A binder for this site has to satisfy charged and nonpolar surface at once. The target, a bacterial luciferase-like domain-containing protein, presents arginines and glutamates close to aromatic and aliphatic side chains, across a patch built from helices, strands and loops. The binder is a 116-residue nanobody, numbered sequentially along its chain rather than by an antibody scheme.

Target sequence: MEQLGKTTRPIGIHSPGFVATTDAEAQETLWPHYQTMFGRLGRERGWLPTTKDRYLEEIHHGSLYVGSPETVAKKIATTMRDLKIQRFDMKYSTGPVPHQALLTCIQLYGEKVIPMVHELLKA

Starting nanobody: EVQLVESGGGLVQAGGSLGLSCSASGLIFAIYDMGWYRQAPGKQREFVARIFRYGTAEYADTVKGRFTISRDNAKNTVYLQMNSLKPEDTAVYYCSSARILDPDYWGQGTLVTVSS

The two are predicted to dock like this:
Amino acid sequence: MEQLGKTTRPIGIHSPGFVATTDAEAQETLWPHYQTMFGRLGRERGWLPTTKDRYLEEIHHGSLYVGSPETVAKKIATTMRDLKIQRFDMKYSTGPVPHQALLTCIQLYGEKVIPMVHELLKA
Amino acid sequence: EVQLVESGGGLVQAGGSLGLSCSASGLIFAIYDMGWYRQAPGKQREFVARIFRYGTAEYADTVKGRFTISRDNAKNTVYLQMNSLKPEDTAVYYCSSARILDPDYWGQGTLVTVSS
Repeated sequence: MEQLGKTTRPIGIHSPGFVATTDAEAQETLWPHYQTMFGRLGRERGWLPTTKDRYLEEIHHGSLYVGSPETVAKKIATTMRDLKIQRFDMKYSTGPVPHQALLTCIQLYGEKVIPMVHELLKA
Repeated sequence: EVQLVESGGGLVQAGGSLGLSCSASGLIFAIYDMGWYRQAPGKQREFVARIFRYGTAEYADTVKGRFTISRDNAKNTVYLQMNSLKPEDTAVYYCSSARILDPDYWGQGTLVTVSS
């Protein structure tokens, strides 16, 4: 809950994502877990079943930050610039992603994605 | 505080048309998928249409071809154009917003009555 009327907090968002060495690896690793989690959400709301094509649209044009460090950093920087926000947090612990893949994602995010975003926002 | 406010409901004859709008405030509209649901008396609320943040739309089979959802991110507004209305379309229509990691937000609804 935000503090009301006392201080200004940085405006930020958090979004689901996943980072791997390549775009293809990230997309394939996350897909079955995305399908399970968000398929249930859609059924509860009466939406059409999710498809691989819809998943890729979310990655390319929507709210999923999935790919190589370069791909993810570019998307985050674009998001932050276009929306004029000061903070972005990735939620990468979605479903039963293999533990080693999750650890690699965390390492790549901290070591490569975050520094790249900072450099991209300097331009 | 997030607010979704529907407008445009009313009484219309079968075969007619009606346009609904929903104004959003208190959220970064451009990152939300938006939707319309409806609830007739004594029935469960049902999905009508949704529009993704990137502009693709989906419709329930019962309204496909007759209803069109659209959005204007500059005005923080989502629209539902309803054509070829039938008495079965009579319901309270609710605007909704959805984002994976956020709560769903709902408007208070606008009544649409389609007379025979």

All structures and effects on binding described here are computational predictions, not measurements.

In the starting model, the binder's CDR1 meets target Ile13 and Leu83, while its framework residues Tyr37 and Phe47 engage the stretch from target Arg45 to Trp47. CDR2 lies against the region from target Trp47 to Ser63, and CDR3 reaches the strand bearing target His14, Ser15 and Pro16. Each candidate carries one replacement and is compared with the incumbent, the best design up to that point.

## Candidate 1: F52R

The predicted affinity class for F52R is compromised. In CDR2, the binder's Phe52 rests against target Arg54. Arginine forms a salt bridge with target Glu58, but it also brings a positive charge close to target Arg54. The new ion pair probably cannot repay both that repulsion and the loss of the ring.

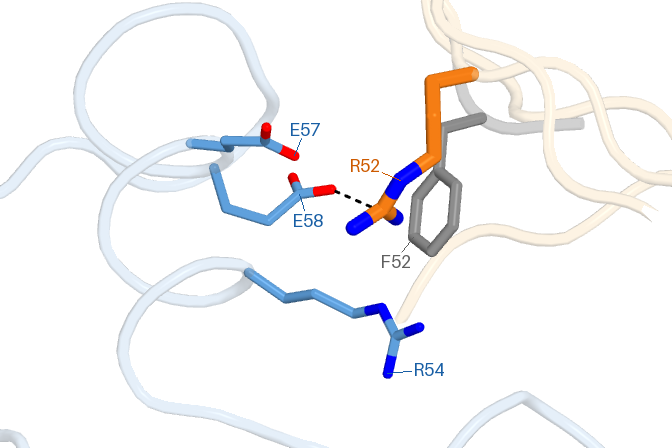
F52R near target Arg54, Glu57 and Glu58, with the old side chain in gray, the new one in orange and target residues in blue. Only one of the repeated predictions is pictured each time, with dashes for its possible hydrogen bonds; only those that persist from model to model count as bonds in the text.

## Candidate 2: E58L

Following E58L, the binder is predicted to bind much more weakly. Its CDR2 residue Glu58 touches target Leu48 and forms a salt bridge with target Arg54. The leucine variant has no reliably modelled binding position, so its contacts are unknown. Leucine could offer nonpolar contact but cannot pair with arginine, which suggests that the charge matters.

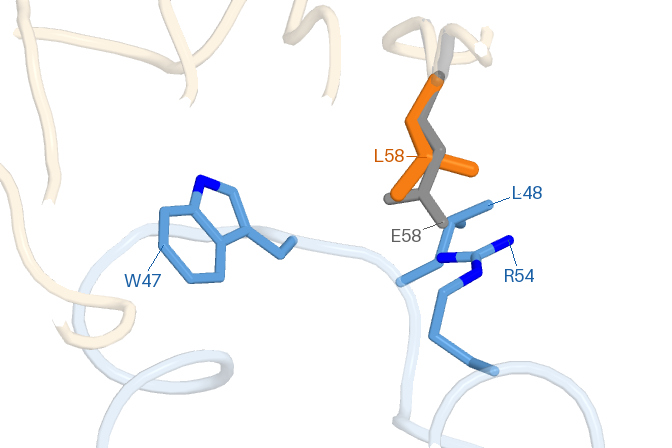
E58L laid onto the earlier design's pose, with target Trp47, Leu48 and Arg54.

## Candidate 3: I31Y

Binding under I31Y is predicted to be impaired. Ile31 in CDR1 contacts target Ile13, whereas tyrosine lies against target Asp82 and Leu83 and hydrogen bonds to the aspartate. The whole binder shifts. Its Leu101 leaves target His14 and Ser15 and meets Phe38, among other CDR3 rearrangements. The larger ring may be hard to accommodate in the original position.

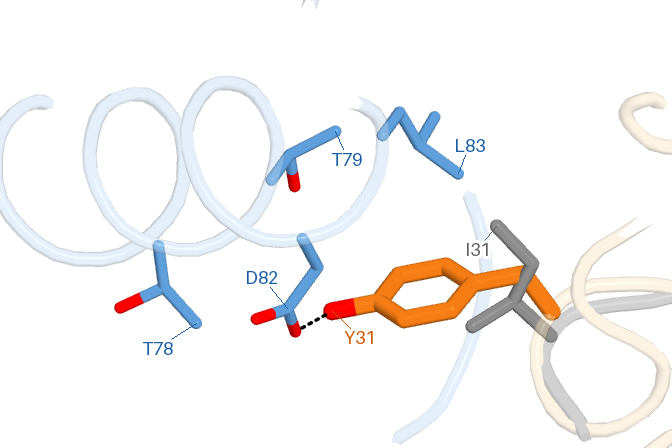
I31Y with the old binder laid onto the new pose, near target Thr78, Thr79, Asp82 and Leu83.

## Candidate 4: I100Y

If I100Y is introduced, binding is expected to stay about the same. Ile100 in CDR3 touches target Pro16, and tyrosine extends this contact to target Tyr34, Met37 and Leu64. Elsewhere there are small packing gains, but the binder's Arg53 loses its hydrogen bond to target Ser63 and its Leu101 leaves target His14. Gains and losses may cancel, and the starting design remains the incumbent.

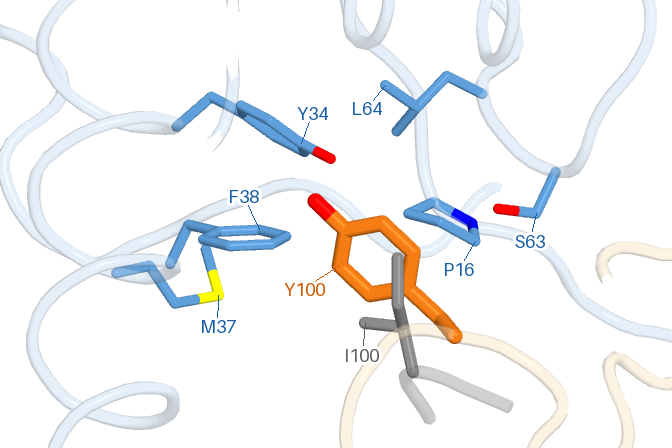
I100Y among target Pro16, Tyr34, Met37, Phe38, Ser63 and Leu64.

## Candidate 5: F52N

For F52N, the predicted affinity class is severely compromised. A short amide takes the place of the CDR2 ring that covers target Arg54, and the complex can no longer be modelled with confidence. Since arginine also fares worse here, the shared cause is plausibly the missing aromatic face, a good partner for an arginine side chain.

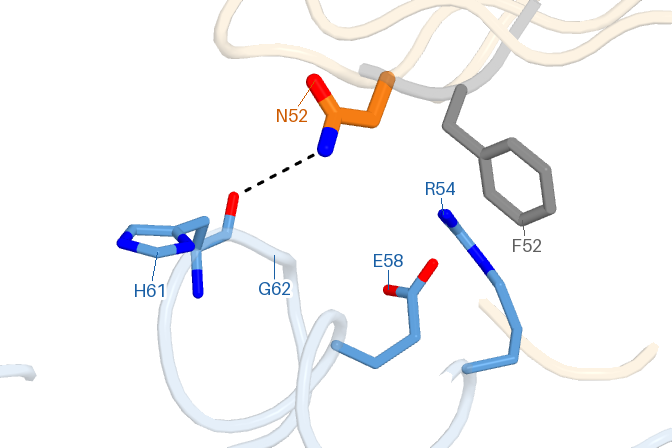
F52N near target Arg54, Glu58, His61 and Gly62.

## Candidate 6: R53N

Following R53N, the binder is predicted to bind more strongly. Arg53 in CDR2 lies against target Gly62 and hydrogen bonds to target Ser63. Asparagine instead hydrogen bonds to target Glu58 and to the backbone of Ser63. A compact amide may fit this junction of helix and loop with less loss of freedom than a long, flexible arginine. This candidate becomes the incumbent.

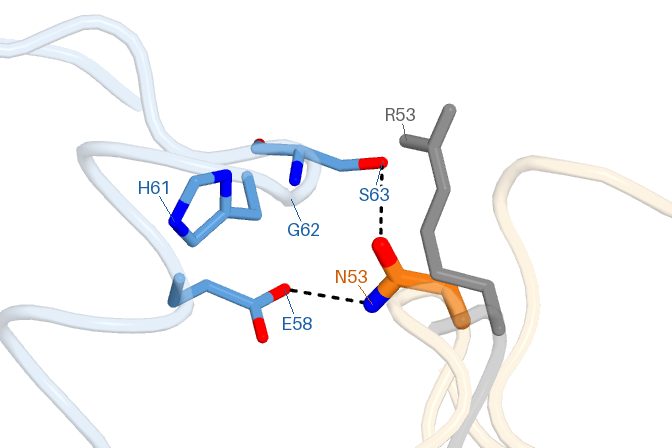
R53N beside target Glu58, His61, Gly62 and Ser63.

## Candidate 7: Y54I

Binding under Y54I is predicted to be impaired. The binder's Tyr54, in CDR2, spreads across target Glu57, Glu58, His61 and Gly62. Isoleucine keeps the contacts with Glu57 and His61 but loses the others. A branched aliphatic side chain appears to cover this surface less well than a flat ring.

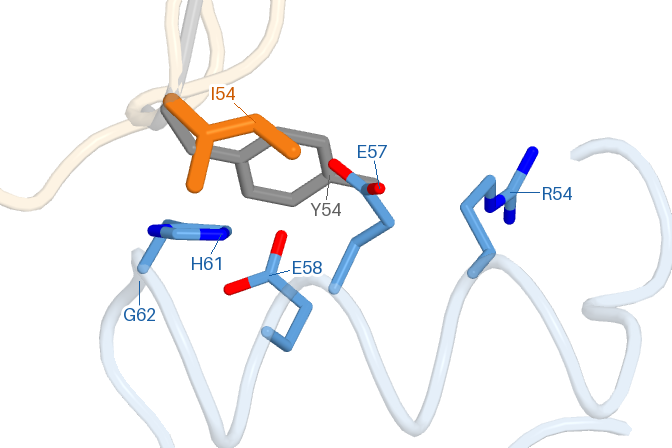
Y54I against target Arg54, Glu57, Glu58, His61 and Gly62.

## Candidate 8: L101F

If L101F is introduced, binding should stay about the same, according to the prediction. Leu101 in CDR3 sits against target His14, Ser15, Pro16 and Lys91, and phenylalanine retains all but Ser15. The neighboring binder residue Ile100 trades target Tyr34 for Pro16. Either hydrophobic side chain seems adequate, and the incumbent keeps its leucine.

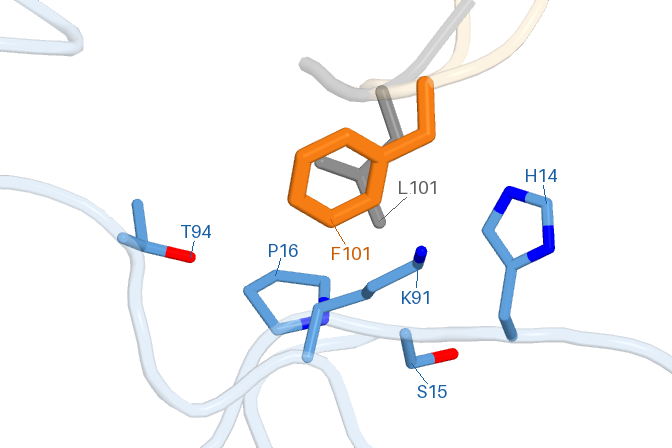
L101F near target His14, Ser15, Pro16, Lys91 and Thr94.

## Candidate 9: Y54K

The affinity class computed for Y54K is severely compromised. Lysine might seem a match for target Glu57 and Glu58, which the binder's Tyr54 covers, yet no dependable bound structure emerges. Taken with the isoleucine result, this suggests that the position needs a broad ring, and that a complementary charge is no substitute.

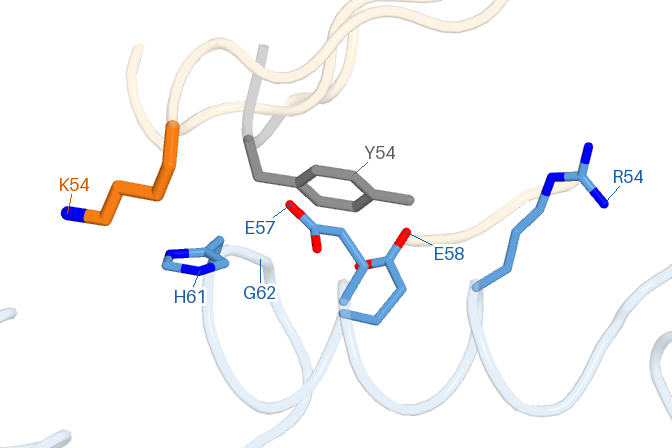
Y54K near target Arg54, Glu57, Glu58, His61 and Gly62.

## Candidate 10: D102N

Following D102N, the binder is predicted to bind more weakly. Asp102 in CDR3 makes a backbone hydrogen bond to target Arg45, while asparagine lacks this bond and rests against target Trp47. Despite some new contacts elsewhere, the binder's Leu101 loses target His14 and Ser15, and its Ala98 loses target Trp47. Because the two side chains are so similar in size, the aspartate's charge may help to position the loop.

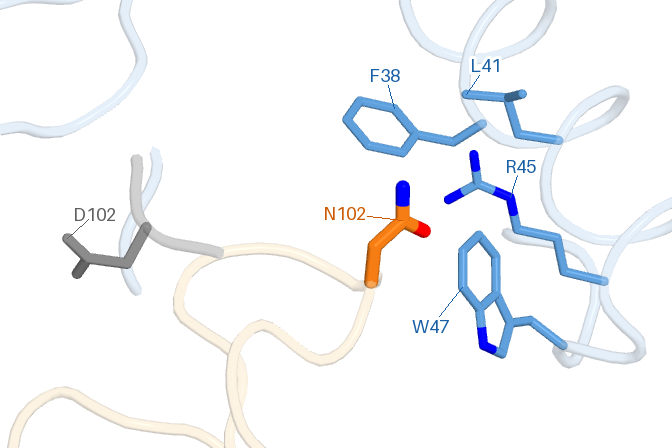
D102N with the old binder laid onto the new pose, near target Phe38, Leu41, Arg45 and Trp47.

## Candidate 11: D102W

Binding under D102W is predicted to be impaired. Tryptophan keeps the backbone hydrogen bond to target Arg45 and adds contact with target His14 and Pro16. The binder's Leu101, however, moves from target His14 and Ser15 to Met37 and Thr94. Both replacements at position 102 remove the negative charge and disturb Leu101, so these changes are likelier causes than the fate of the backbone bond.

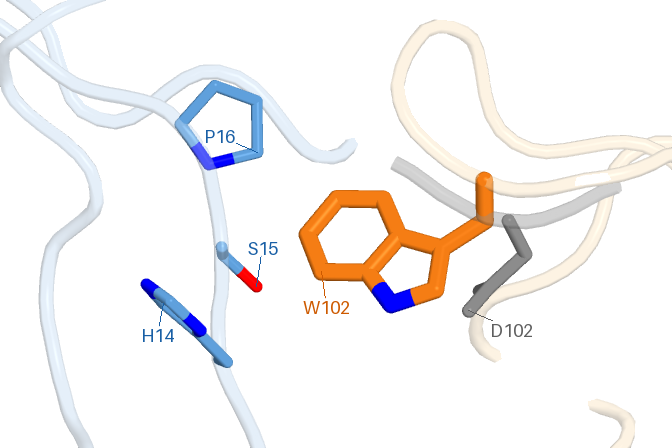
D102W beside target His14, Ser15 and Pro16.

## Candidate 12: I28F

If I28F is introduced, binding is expected to change little. Ile28 in CDR1 touches target Leu83, and phenylalanine reaches target Ile13 and Ile85 as well. The ring suits this nonpolar patch chemically, but the contacts do not explain why wider coverage brings no gain. The incumbent stands.

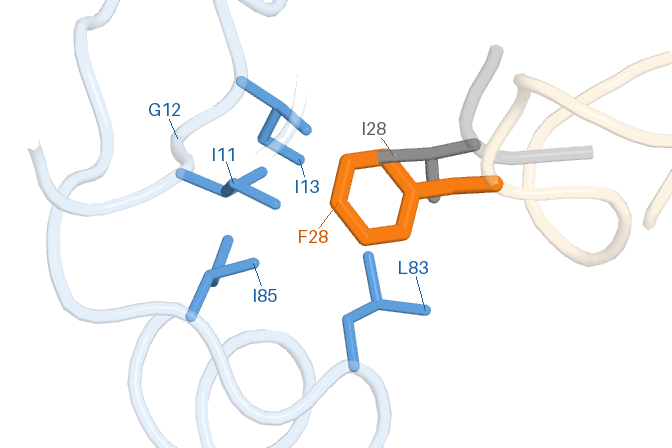
I28F near target Ile11, Gly12, Ile13, Leu83 and Ile85.

## Candidate 13: P103Y

The predicted affinity class for P103Y is essentially unaltered. Neither proline nor tyrosine at this CDR3 position makes persistent contact with the target. The binder's Ile100 gains a contact with target Pro16, without evident benefit, and the replacement is not kept.

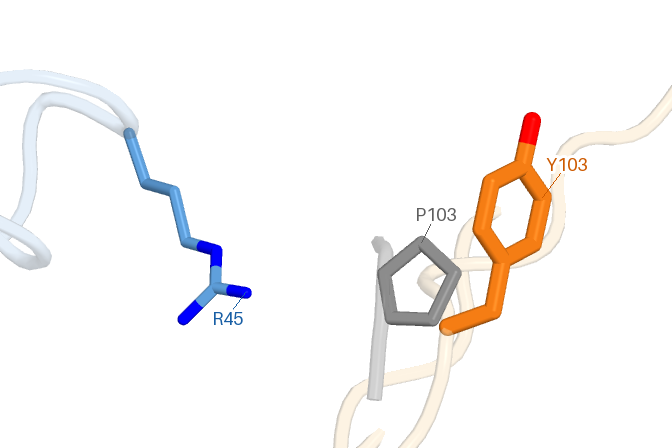
P103Y with target Arg45.

## Candidate 14: P103E

Following P103E, the binder is predicted to bind about as strongly as before. Glutamate could in principle pair with target Arg45, but like proline it forms no lasting contact. Position 103 appears to tolerate quite different side chains because it contributes little to the interface. Proline stays.

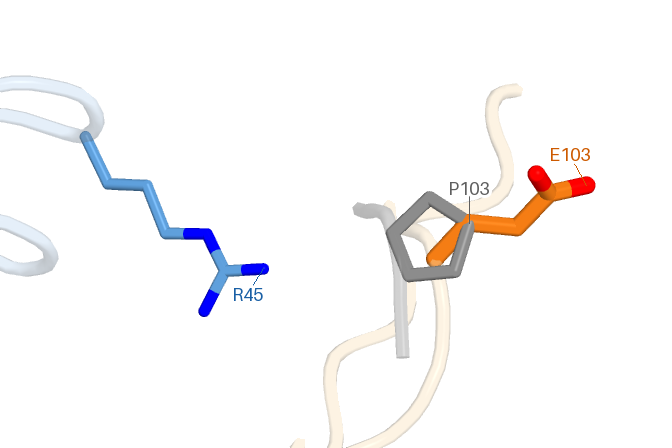
P103E with target Arg45.

## Candidate 15: I100P

Binding under I100P is predicted to be improved. In the incumbent, CDR3 residue Ile100 contacts target Tyr34, Met37 and Phe38. Proline settles against target Pro16 and Ser63 instead, and the binder's Tyr54 gains a hydrogen bond to target Glu58. Since the bulkier tyrosine brought no gain at position 100, the benefit may come from a compact ring that restrains the loop backbone. This candidate becomes the incumbent, carrying R53N and I100P.

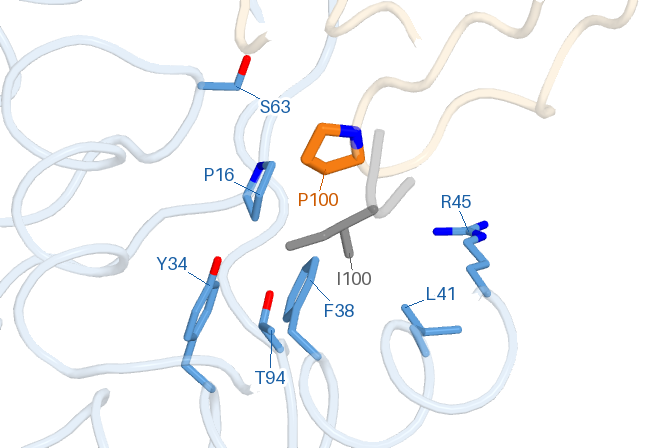
I100P among target Pro16, Tyr34, Phe38, Leu41, Arg45 and Ser63.

## Candidate 16: L101F

If L101F is introduced next to the binder's new Pro100, binding is expected to stay about the same. Phenylalanine preserves the leucine's backbone hydrogen bond to target His14 and its contacts with target His14, Pro16 and Lys91, again giving up Ser15. The binder's Glu58 also gains packing against target Arg54. The exchange is thus neutral in both backgrounds, and leucine is retained.

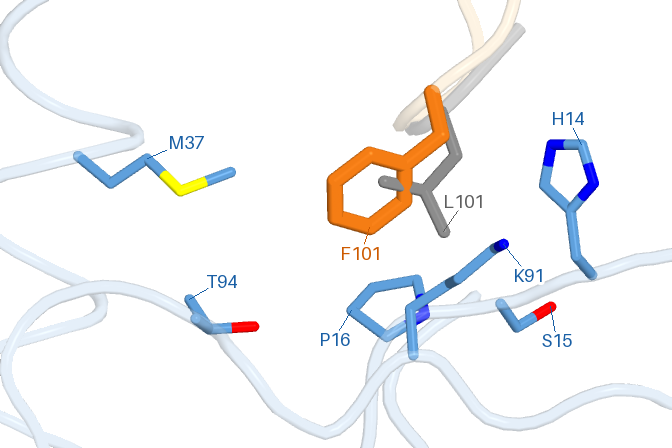
L101F near target His14, Ser15, Pro16, Met37, Lys91 and Thr94.

## Candidate 17: A98F

The predicted affinity class for A98F is improved. Ala98 in CDR3 has no consistent target contact in the incumbent, whereas phenylalanine reaches target Phe38, Arg45 and Trp47. The binder's Tyr37 gains a hydrogen bond to the backbone of target Arg45, while its Arg99 loses one to target Ser63. The ring probably fills a space that alanine leaves open, bordered by aromatic groups and an arginine. This candidate becomes the incumbent.

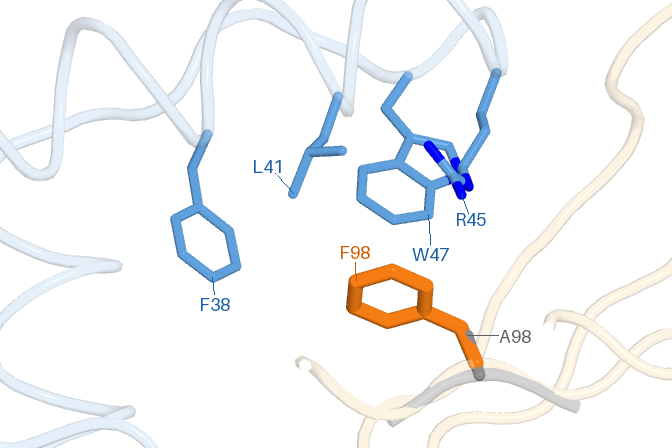
A98F among target Phe38, Leu41, Arg45 and Trp47.

## Candidate 18: Y59T

Following Y59T, the binder is predicted to bind about as strongly as before. Tyrosine and threonine at this CDR2 position both only graze target Leu48, so shrinking the side chain appears to cost little. The replacement is not carried forward.

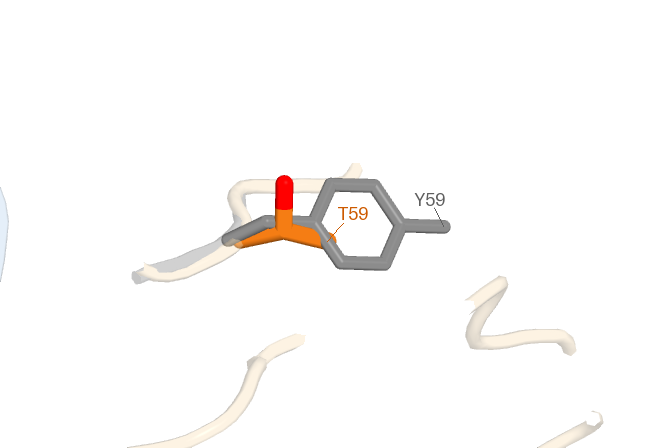
Y59T, with no target residue close enough to be drawn.

## The final design and what the target favors

The best design overall is candidate 17, which combines R53N, I100P and A98F. It is predicted to bind far better than the starting nanobody, and its interface is modelled with confidence.

Final nanobody: EVQLVESGGGLVQAGGSLGLSCSASGLIFAIYDMGWYRQAPGKQREFVARIFNYGTAEYADTVKGRFTISRDNAKNTVYLQMNSLKPEDTAVYYCSSFRPLDPDYWGQGTLVTVSS

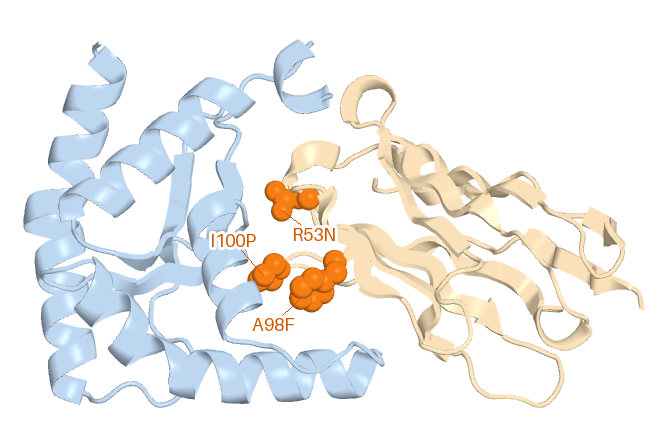
The whole final complex, with the target in pale blue, the binder in pale orange and the side chains that differ from the start as orange spheres.

In CDR2, the predictions favor aromatic rings and one well-placed acid: Phe52 against target Arg54, Tyr54 across target Glu57, Glu58, His61 and Gly62, and the binder's Glu58 paired with target Arg54. Asparagine is preferred to arginine at position 53, although it shows no steady contact in the final model, which leaves the reason uncertain.

In CDR3, they favor a ring at position 98 against target Phe38, Arg45 and Trp47, proline at 100, and leucine or phenylalanine at 101 over the target strand. Aspartate is preferred at 102, where it hydrogen bonds to target His14 in the final model. The binder's Tyr37, Phe47, Arg50, Arg99 and Asp104 also carry contacts, but remain untested.

The predictions disfavor removing either CDR2 ring, even for a charge that could pair with a target glutamate. They also disfavor neutralizing the binder's Glu58 or Asp102, and enlarging its Ile31 to tyrosine. The replacements tried at binder positions 28, 59 and 103 make little difference. Added bulk is predicted to help at position 98, where it appears to fill a gap, but wider contact alone does not ensure a better design.